The target is a bacterial RNA polymerase sigma-70 region 2 domain-containing protein.

Target sequence: MDEALRKRWLMAEQDQRISEAIEREQGWLRNFIQRRVADQGDAEDILQDVFYELVEAYRMMKPAEQVTAWLFRVTRNRIIECYRGYFGAAI

Starting minibinder sequence: SEEVPEELLPPEAREALEDAEEVLEEVDAEISKPNPDYEAAAEKLKKAAKKLAKTGNPSLIEKRLSVKVTLEVLGEMGNIPAVQPAIELLENN

Here is the predicted structure of the unmutated complex.
Amino acid sequence: MDEALRKRWLMAEQDQRISEAIEREQGWLRNFIQRRVADQGDAEDILQDVFYELVEAYRMMKPAEQVTAWLFRVTRNRIIECYRGYFGAAI
Amino acid sequence: SEEVPEELLPPEAREALEDAEEVLEEVDAEISKPNPDYEAAAEKLKKAAKKLAKTGNPSLIEKRLSVKVTLEVLGEMGNIPAVQPAIELLENN
């Protein structure tokens, strides 16, 4: 197997796992964020950021934890950051 | 900045803050395990939430938010409806 072809196979398999995780979690995660973030533009930005960071983590070959645990932490942190913005804007 | 340094908080508020910080770290560690115990993590957070709600100190508002959102995500992902009373306690106090 050509080394370049083997790398393409490995990247395609990672893309498949990423796509499956996104498909599995997108509907639930979007609904969860939308119920907790008043501005729908902010809610969509959070969702996009969460999945962007998931893709970046897979690309860097650093999946040290389960996808579920990673989504938990990143989603929580992004919502908190959004609320901090609301508190700052209110002042 | 209007942030109050931790060492200037009243003792009860400082204790609640430090406890919440420790519990949040423990929850993150538990969730990162291959087979997390979501219910155990939720129980630790519920105790921290009650302590925060009891103090009522406004300088702890960011920590109350961190605990509240963590309970919400944990309850949803772990399917733990029992977190809801603690979430409501933080919202109402």
């Amino acid at each position: 197997m050509d080394e370049a072809l083997r790398k393409r196979w490995l990247m395609a398999e990672q893309d498949q796992r990423i796509s499956e995780a996104i498909e599995r979690e997108q509907g639930w995660l979007r609904n969860f964020i939308q119920r907790r973030v008043a501005d729908q533009g902010d809610a969509e930005d959070i969702l996009q950021d969460v999945f962007y960071e998931l893709v970046e983590a897979y690309r860097m070959m650093k999946p040290a934890e389960q996808v579920t645990a990673w989504l938990f932490r990143v989603t929580r942190n992004r919502i908190i950051e959004c609320y901090r913005g609301y508190f700052g804007a209110a002042i | 900045s209007e942030e109050v340094p931790e060492e200037l908080l009243p003792p009860e508020a400082r204790e609640a803050l430090e406890d919440a910080e420790e519990v949040l770290e423990e929850v993150d560690a538990e969730i990162s395990k291959p087979n997390p115990d979501y219910e155990a993590a939720a129980e630790k957070l519920k105790k921290a939430a009650k302590k925060l709600a009891k103090t009522g100190n406004p300088s702890l508002i960011e920590k109350r938010l961190s605990v509240k959102v963590t309970l919400e995500v944990l309850g949803e992902m772990g399917n733990i409806p029992a977190v809801q009373p603690a979430i409501e306690l933080l919202e109402n106090n």

All structures and binding outcomes here are computational estimates, and none has been measured.

## Variant 1: I61W+E72R

Relative to the starting sequence, I61W+E72R weakens the predicted association with the target. In the parent sequence, meaning the best design so far, binder Ile61 rests on target Phe87, while binder Glu72 touches target Phe32 and forms a salt bridge with Arg36. The variant has no reliable pose. Repulsion from target Arg36 is plausible, but the bulkier tryptophan may also matter.

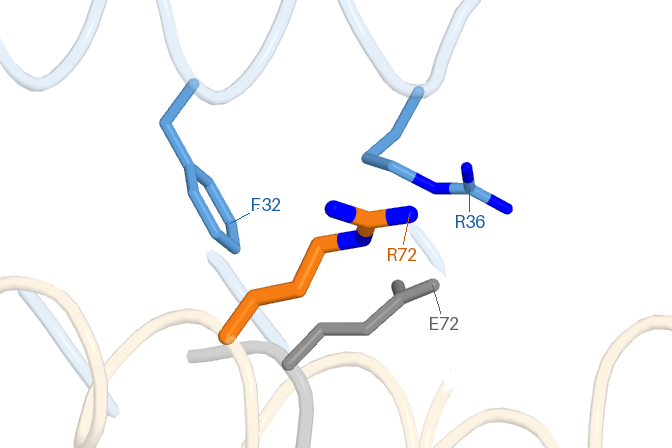
E72R near target Phe32 and Arg36, with the old side chain gray, the new one orange and target residues blue. In every panel, a dashed line is a polar contact in that particular model; the description keeps to bonds found in a majority of the models.

## Variant 2: T70I+E72W

For T70I+E72W, the prediction is that binding worsens. Binder Thr70 originally lies against target Phe72, and the variant cannot be placed confidently. Tryptophan lacks the charge to pair with target Arg36, which may contribute.

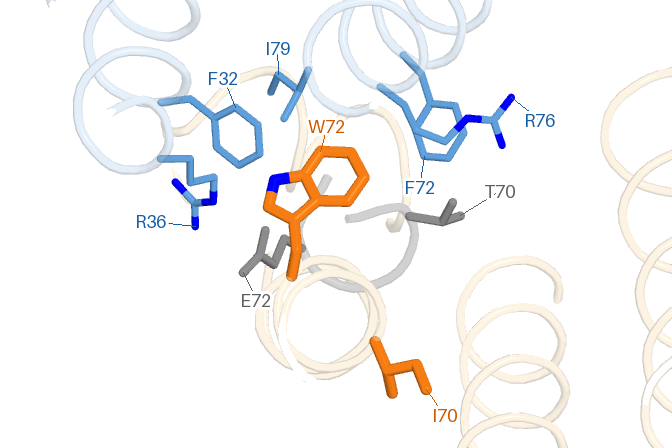
T70I+E72W laid onto the parent pose, near target Phe32, Arg36 and Phe72.

## Variant 3: K33N+V69S

K33N+V69S has essentially no effect on predicted binding, so the parent sequence stays. Binder loop residue 33 loses a marginal contact with target Gln66. On helix 3, Ser69 touches target Ile80 instead of Arg76 and Ile79, while binder Glu72 gains a hydrogen bond to target Tyr83. Gains and losses may cancel.

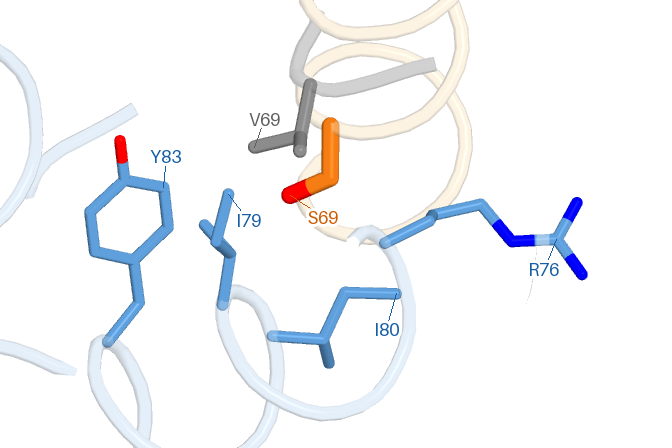
V69S among target Arg76, Ile79, Ile80 and Tyr83.

## Variant 4: V27Y+T70E

When it comes to V27Y+T70E, modelled binding gets worse. In the parent sequence, Val27 grazes target Phe72 and Thr70 sits against it. No dependable pose emerges, but extra bulk or a charge beside that ring could be costly.

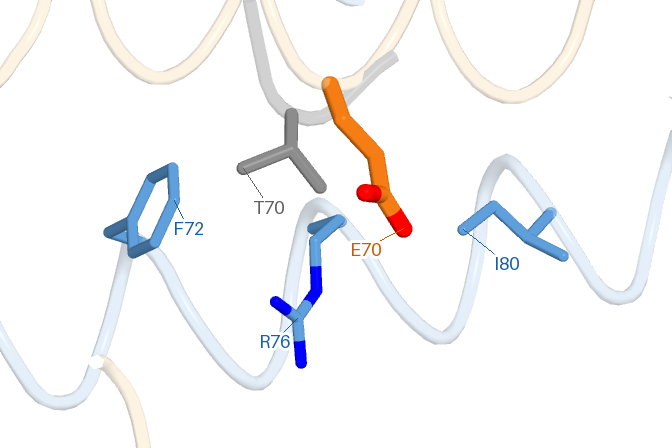
T70E near target Phe72, Arg76 and Ile80.

## Variant 5: E72F+M77R

Relative to the parent sequence, E72F+M77R weakens the computed association. The swaps remove the acid facing target Arg36 and put a charge where binder Met77 meets target Thr68 and Phe72. Either might hurt, and the resulting pose is uncertain.

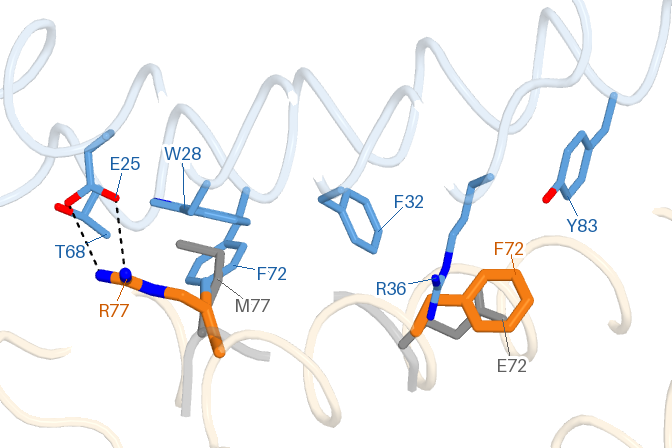
E72F+M77R near target Trp28, Phe32, Arg36, Thr68 and Phe72.

## Variant 6: E62Y+V69L

The next pair is E62Y+V69L: predicted binding improves greatly. Binder Tyr62 gives up glutamate's salt bridge with target Arg84 but lies across Ile80, Tyr83, Arg84 and Phe87. Binder Leu69 keeps valine's contacts with target Arg76 and Ile79 and also reaches Phe32 and Arg36. Both swaps probably bury more nonpolar surface, including the carbon stems of the arginines, though their contributions cannot be separated.

Elsewhere, binder Glu3 now pairs with target Arg84 and binder Leu65 gains target Ile80, while binder Glu72 and Met77 lose target Phe32 and Phe72, respectively. This variant becomes the parent sequence.

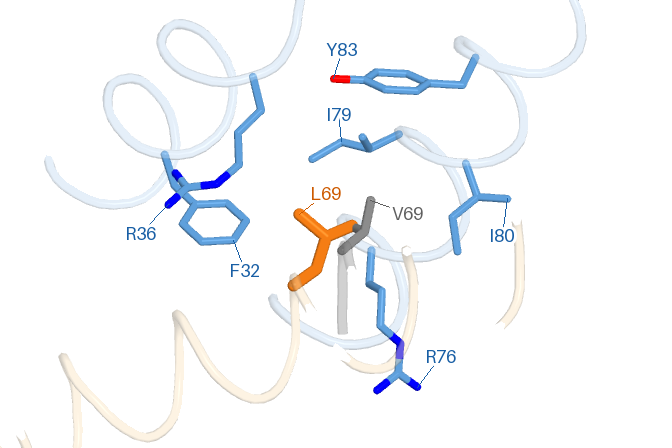
V69L among target Phe32, Arg36, Arg76 and Ile79.

## Variant 7: S66Q+T70Y

S66Q+T70Y sharply weakens predicted binding. In the parent sequence, Thr70 touches target Phe72 and hydrogen-bonds to Arg76. Tyrosine instead leans on target Arg76 and Ile80, and binder Gln66 also meets that isoleucine. The pose shifts, and binder Glu3, Asp28 and Ile31 each lose a contact, suggesting that the larger side chains displace the binder.

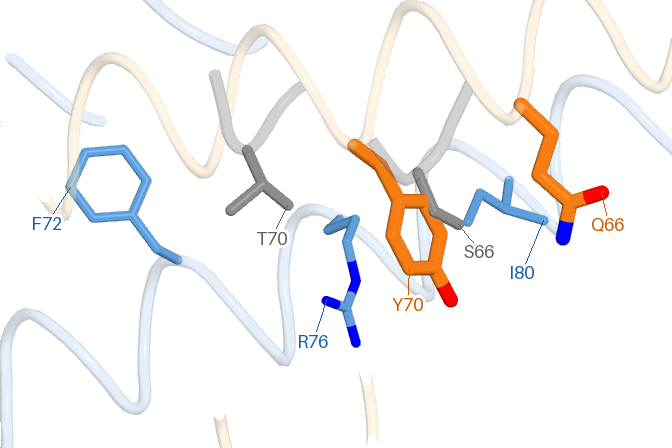
S66Q+T70Y beside target Phe72, Arg76 and Ile80.

## Variant 8: D28K+L65R

With D28K+L65R, computed binding gets much worse. Binder Asp28, on helix 1, normally pairs with target Arg76, and binder Leu65 covers target Ile80 and Tyr83. The variant finds no convincing pose, possibly because added positive charge suits this arginine-rich surface poorly.

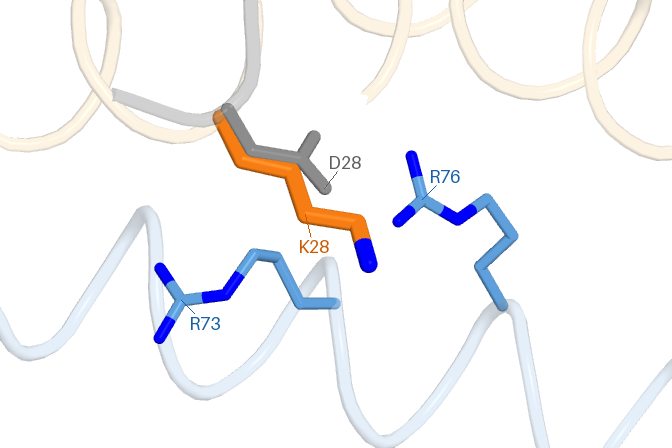
D28K laid onto the parent pose, near target Arg73 and Arg76.

## Variant 9: Y62W+T70F

Compared with the parent sequence, Y62W+T70F greatly weakens the modelled association. Binder Trp62 keeps tyrosine's partners, whereas Phe70 rests on target Arg76 without threonine's hydrogen bond or its contact with target Phe72. Binder Leu69 also loses target Arg36. Position 70 looks the likelier cause, but neither swap is tested alone.

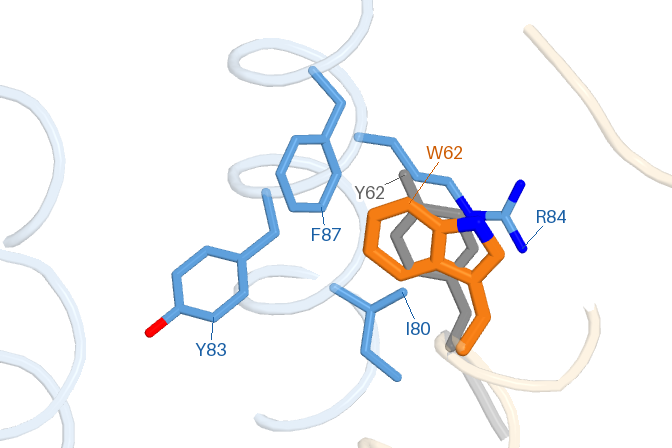
Y62W against target Ile80, Tyr83, Arg84 and Phe87.

## Variant 10: E2P+Y62F

For E2P+Y62F, the computed result is that binding improves. Binder Pro2 reaches target Phe87, where Glu2 had no lasting contact. Binder Phe62 retains target Ile80, Tyr83, Arg84 and Phe87, so the tyrosine hydroxyl appears dispensable. Either swap could supply the gain, and both enter the parent sequence.

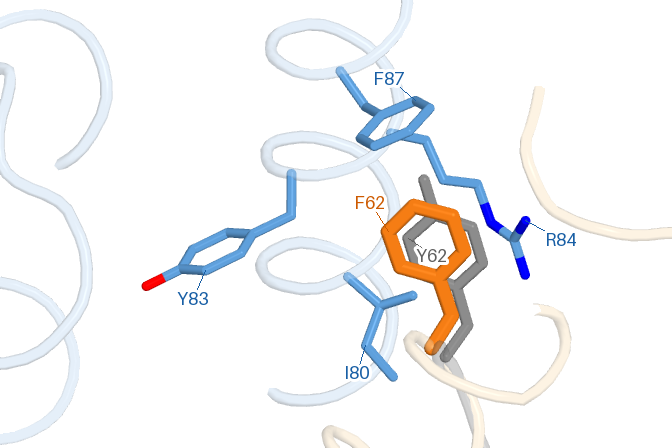
Y62F against target Ile80, Tyr83, Arg84 and Phe87.

## Variant 11: L69V+E76R

L69V+E76R is predicted to weaken binding severely. The swaps shorten binder Leu69, which reaches target Phe32 and Arg36, and reverse the charge of binder Glu76, here paired with target Arg35. Lost packing and repulsion are both plausible, though there is no trustworthy pose to inspect.

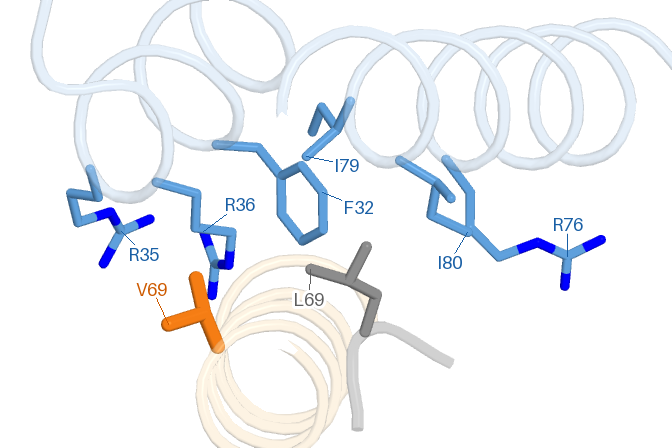
L69V laid onto the parent pose, among target Phe32, Arg36, Arg76 and Ile79.

## Variant 12: S1Y+I31M

When it comes to S1Y+I31M, predicted binding gets far worse. Binder Met31 keeps isoleucine's contacts with target Ala69 and Phe72 and adds Thr68. Binder residue 1 moves from brushing target Phe87 to touching Gly85. However, the pose shifts and binder Pro2 leaves target Phe87, so the rearrangement may cost more than the new contacts return.

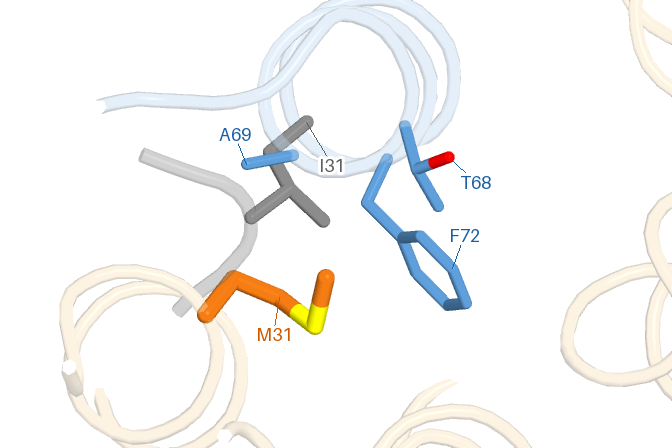
I31M near target Thr68, Ala69 and Phe72, with the old binder laid onto the new pose.

## Variant 13: S32E+T70I

Relative to the parent sequence, S32E+T70I greatly weakens the expected association. Binder Ser32 and Thr70 hydrogen-bond to target Arg73 and Arg76, respectively. Removing both small hydroxyl side chains may explain the decline, although the variant's placement is unresolved.

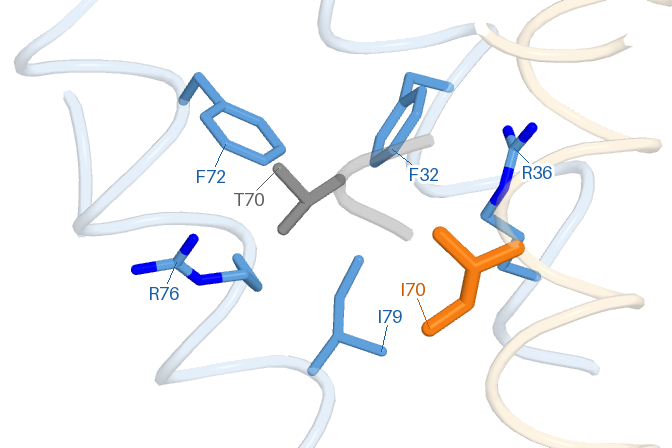
T70I laid onto the parent pose, near target Phe72, Arg76 and Ile79.

## Variant 14: D28E+E72W

The pair here is D28E+E72W: modelled binding worsens greatly. In the parent sequence, Asp28 pairs with target Arg76 and Glu72 with target Arg36. One swap lengthens an acid and the other removes one, and no reliable pose remains. The result fits the earlier losses involving position 72, without clearing D28E.

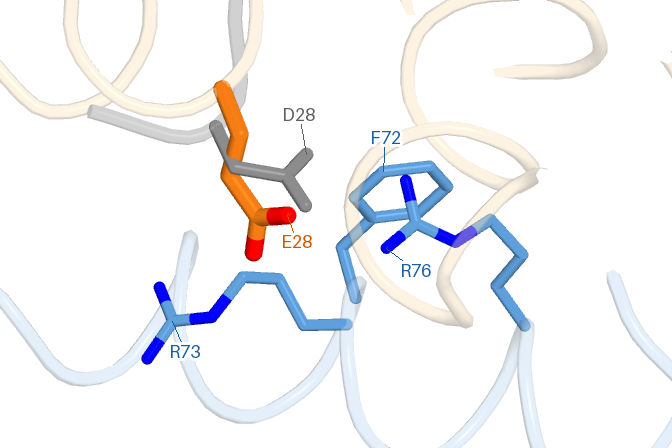
D28E laid onto the parent pose, near target Phe72, Arg73 and Arg76.

## Variant 15: S1P+V73F

S1P+V73F improves predicted binding. Binder Val73 touches target Phe32 and Phe72, and phenylalanine extends that reach to Trp28 and Thr68. Binder Met77 also gains target Trp28. Binder Pro1 makes no stable contact and Pro2 loses target Phe87, so filling the aromatic cluster is the likelier explanation, though it is not isolated. Both swaps join the parent sequence.

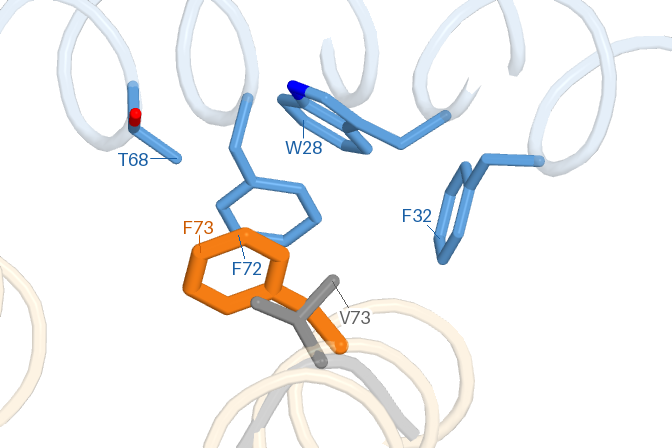
V73F among target Trp28, Phe32, Thr68 and Phe72.

## Variant 16: Y38F+M77F

With Y38F+M77F, expected binding gets much worse. Binder Tyr38, on helix 2, has no persistent target contact, whereas Met77 lies against target Trp28. A rigid ring may fit less well than flexible methionine, but without a credible pose this remains conjecture.

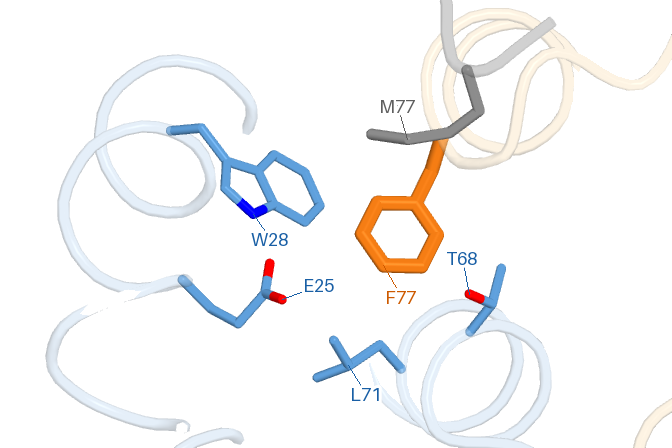
M77F near target Glu25, Trp28, Thr68 and Leu71.

## Variant 17: L69I+F73Q

Against the parent sequence, L69I+F73Q greatly weakens the computed association. Binder Ile69 misses target Arg36, and binder Gln73 keeps only target Phe72 from the ring's former partners. Binder Ile31 and Thr70 also lose target Phe72. A polar amide is probably a poor filling for this aromatic cluster.

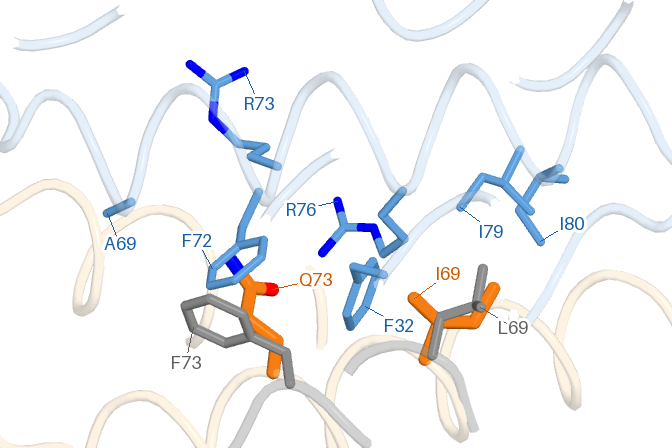
L69I+F73Q near target Phe32, Phe72, Arg76 and Ile79.

## Variant 18: L69V+F73L

For L69V+F73L, the prediction is that binding worsens sharply. Binder Val69 loses target Arg36, while binder Leu73 keeps the aromatic partners but trades target Thr68 for Arg76. Some packing appears elsewhere, yet binder Phe62 loses target Ile80 and binder Glu76 loses its salt bridge, by now with target Arg36. Nonpolar character alone seems insufficient, and size and shape probably matter too.

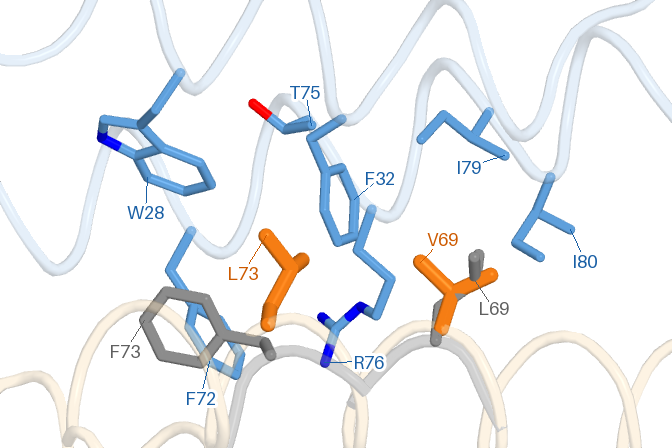
L69V+F73L among target Trp28, Phe32, Phe72, Arg76 and Ile79.

## What the target asks of a binder

The best design is variant 15, which carries S1P+E2P+E62F+V69L+V73F and is predicted to bind far better than the start.

Final sequence: PPEVPEELLPPEAREALEDAEEVLEEVDAEISKPNPDYEAAAEKLKKAAKKLAKTGNPSLIFKRLSVKLTLEFLGEMGNIPAVQPAIELLENN

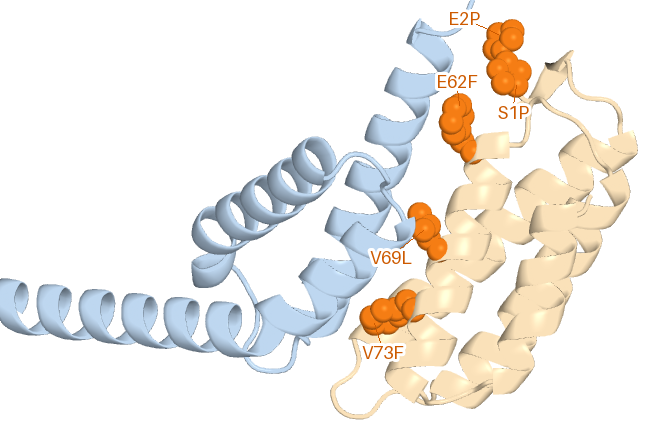
The final complex, with the target pale blue, the binder pale orange and side chains that differ from the start as orange spheres.

The predictions favor a well-filled nonpolar face on binder helix 3. It has phenylalanine at 62 across target Ile80, Tyr83, Arg84 and Phe87, leucine at 69 spanning target Phe32, Arg36, Arg76 and Ile79, and phenylalanine at 73 among target Trp28, Phe32 and Phe72. Binder Ile31, Ile61, Leu65 and Met77 complete the packing.

Around this face, they favor acids opposite the target's arginines: binder Glu3 with target Arg84, Asp28 with target Arg76, and Glu72 and Glu76 with target Arg36. Binder position 70 appears best left as a small, hydrogen-bonding threonine.

They disfavor variants that add positive charge at the interface, remove the acid at binder position 72, enlarge position 70, or replace Leu69 and Phe73 together. Because the swaps come in pairs, each single-position preference remains an inference.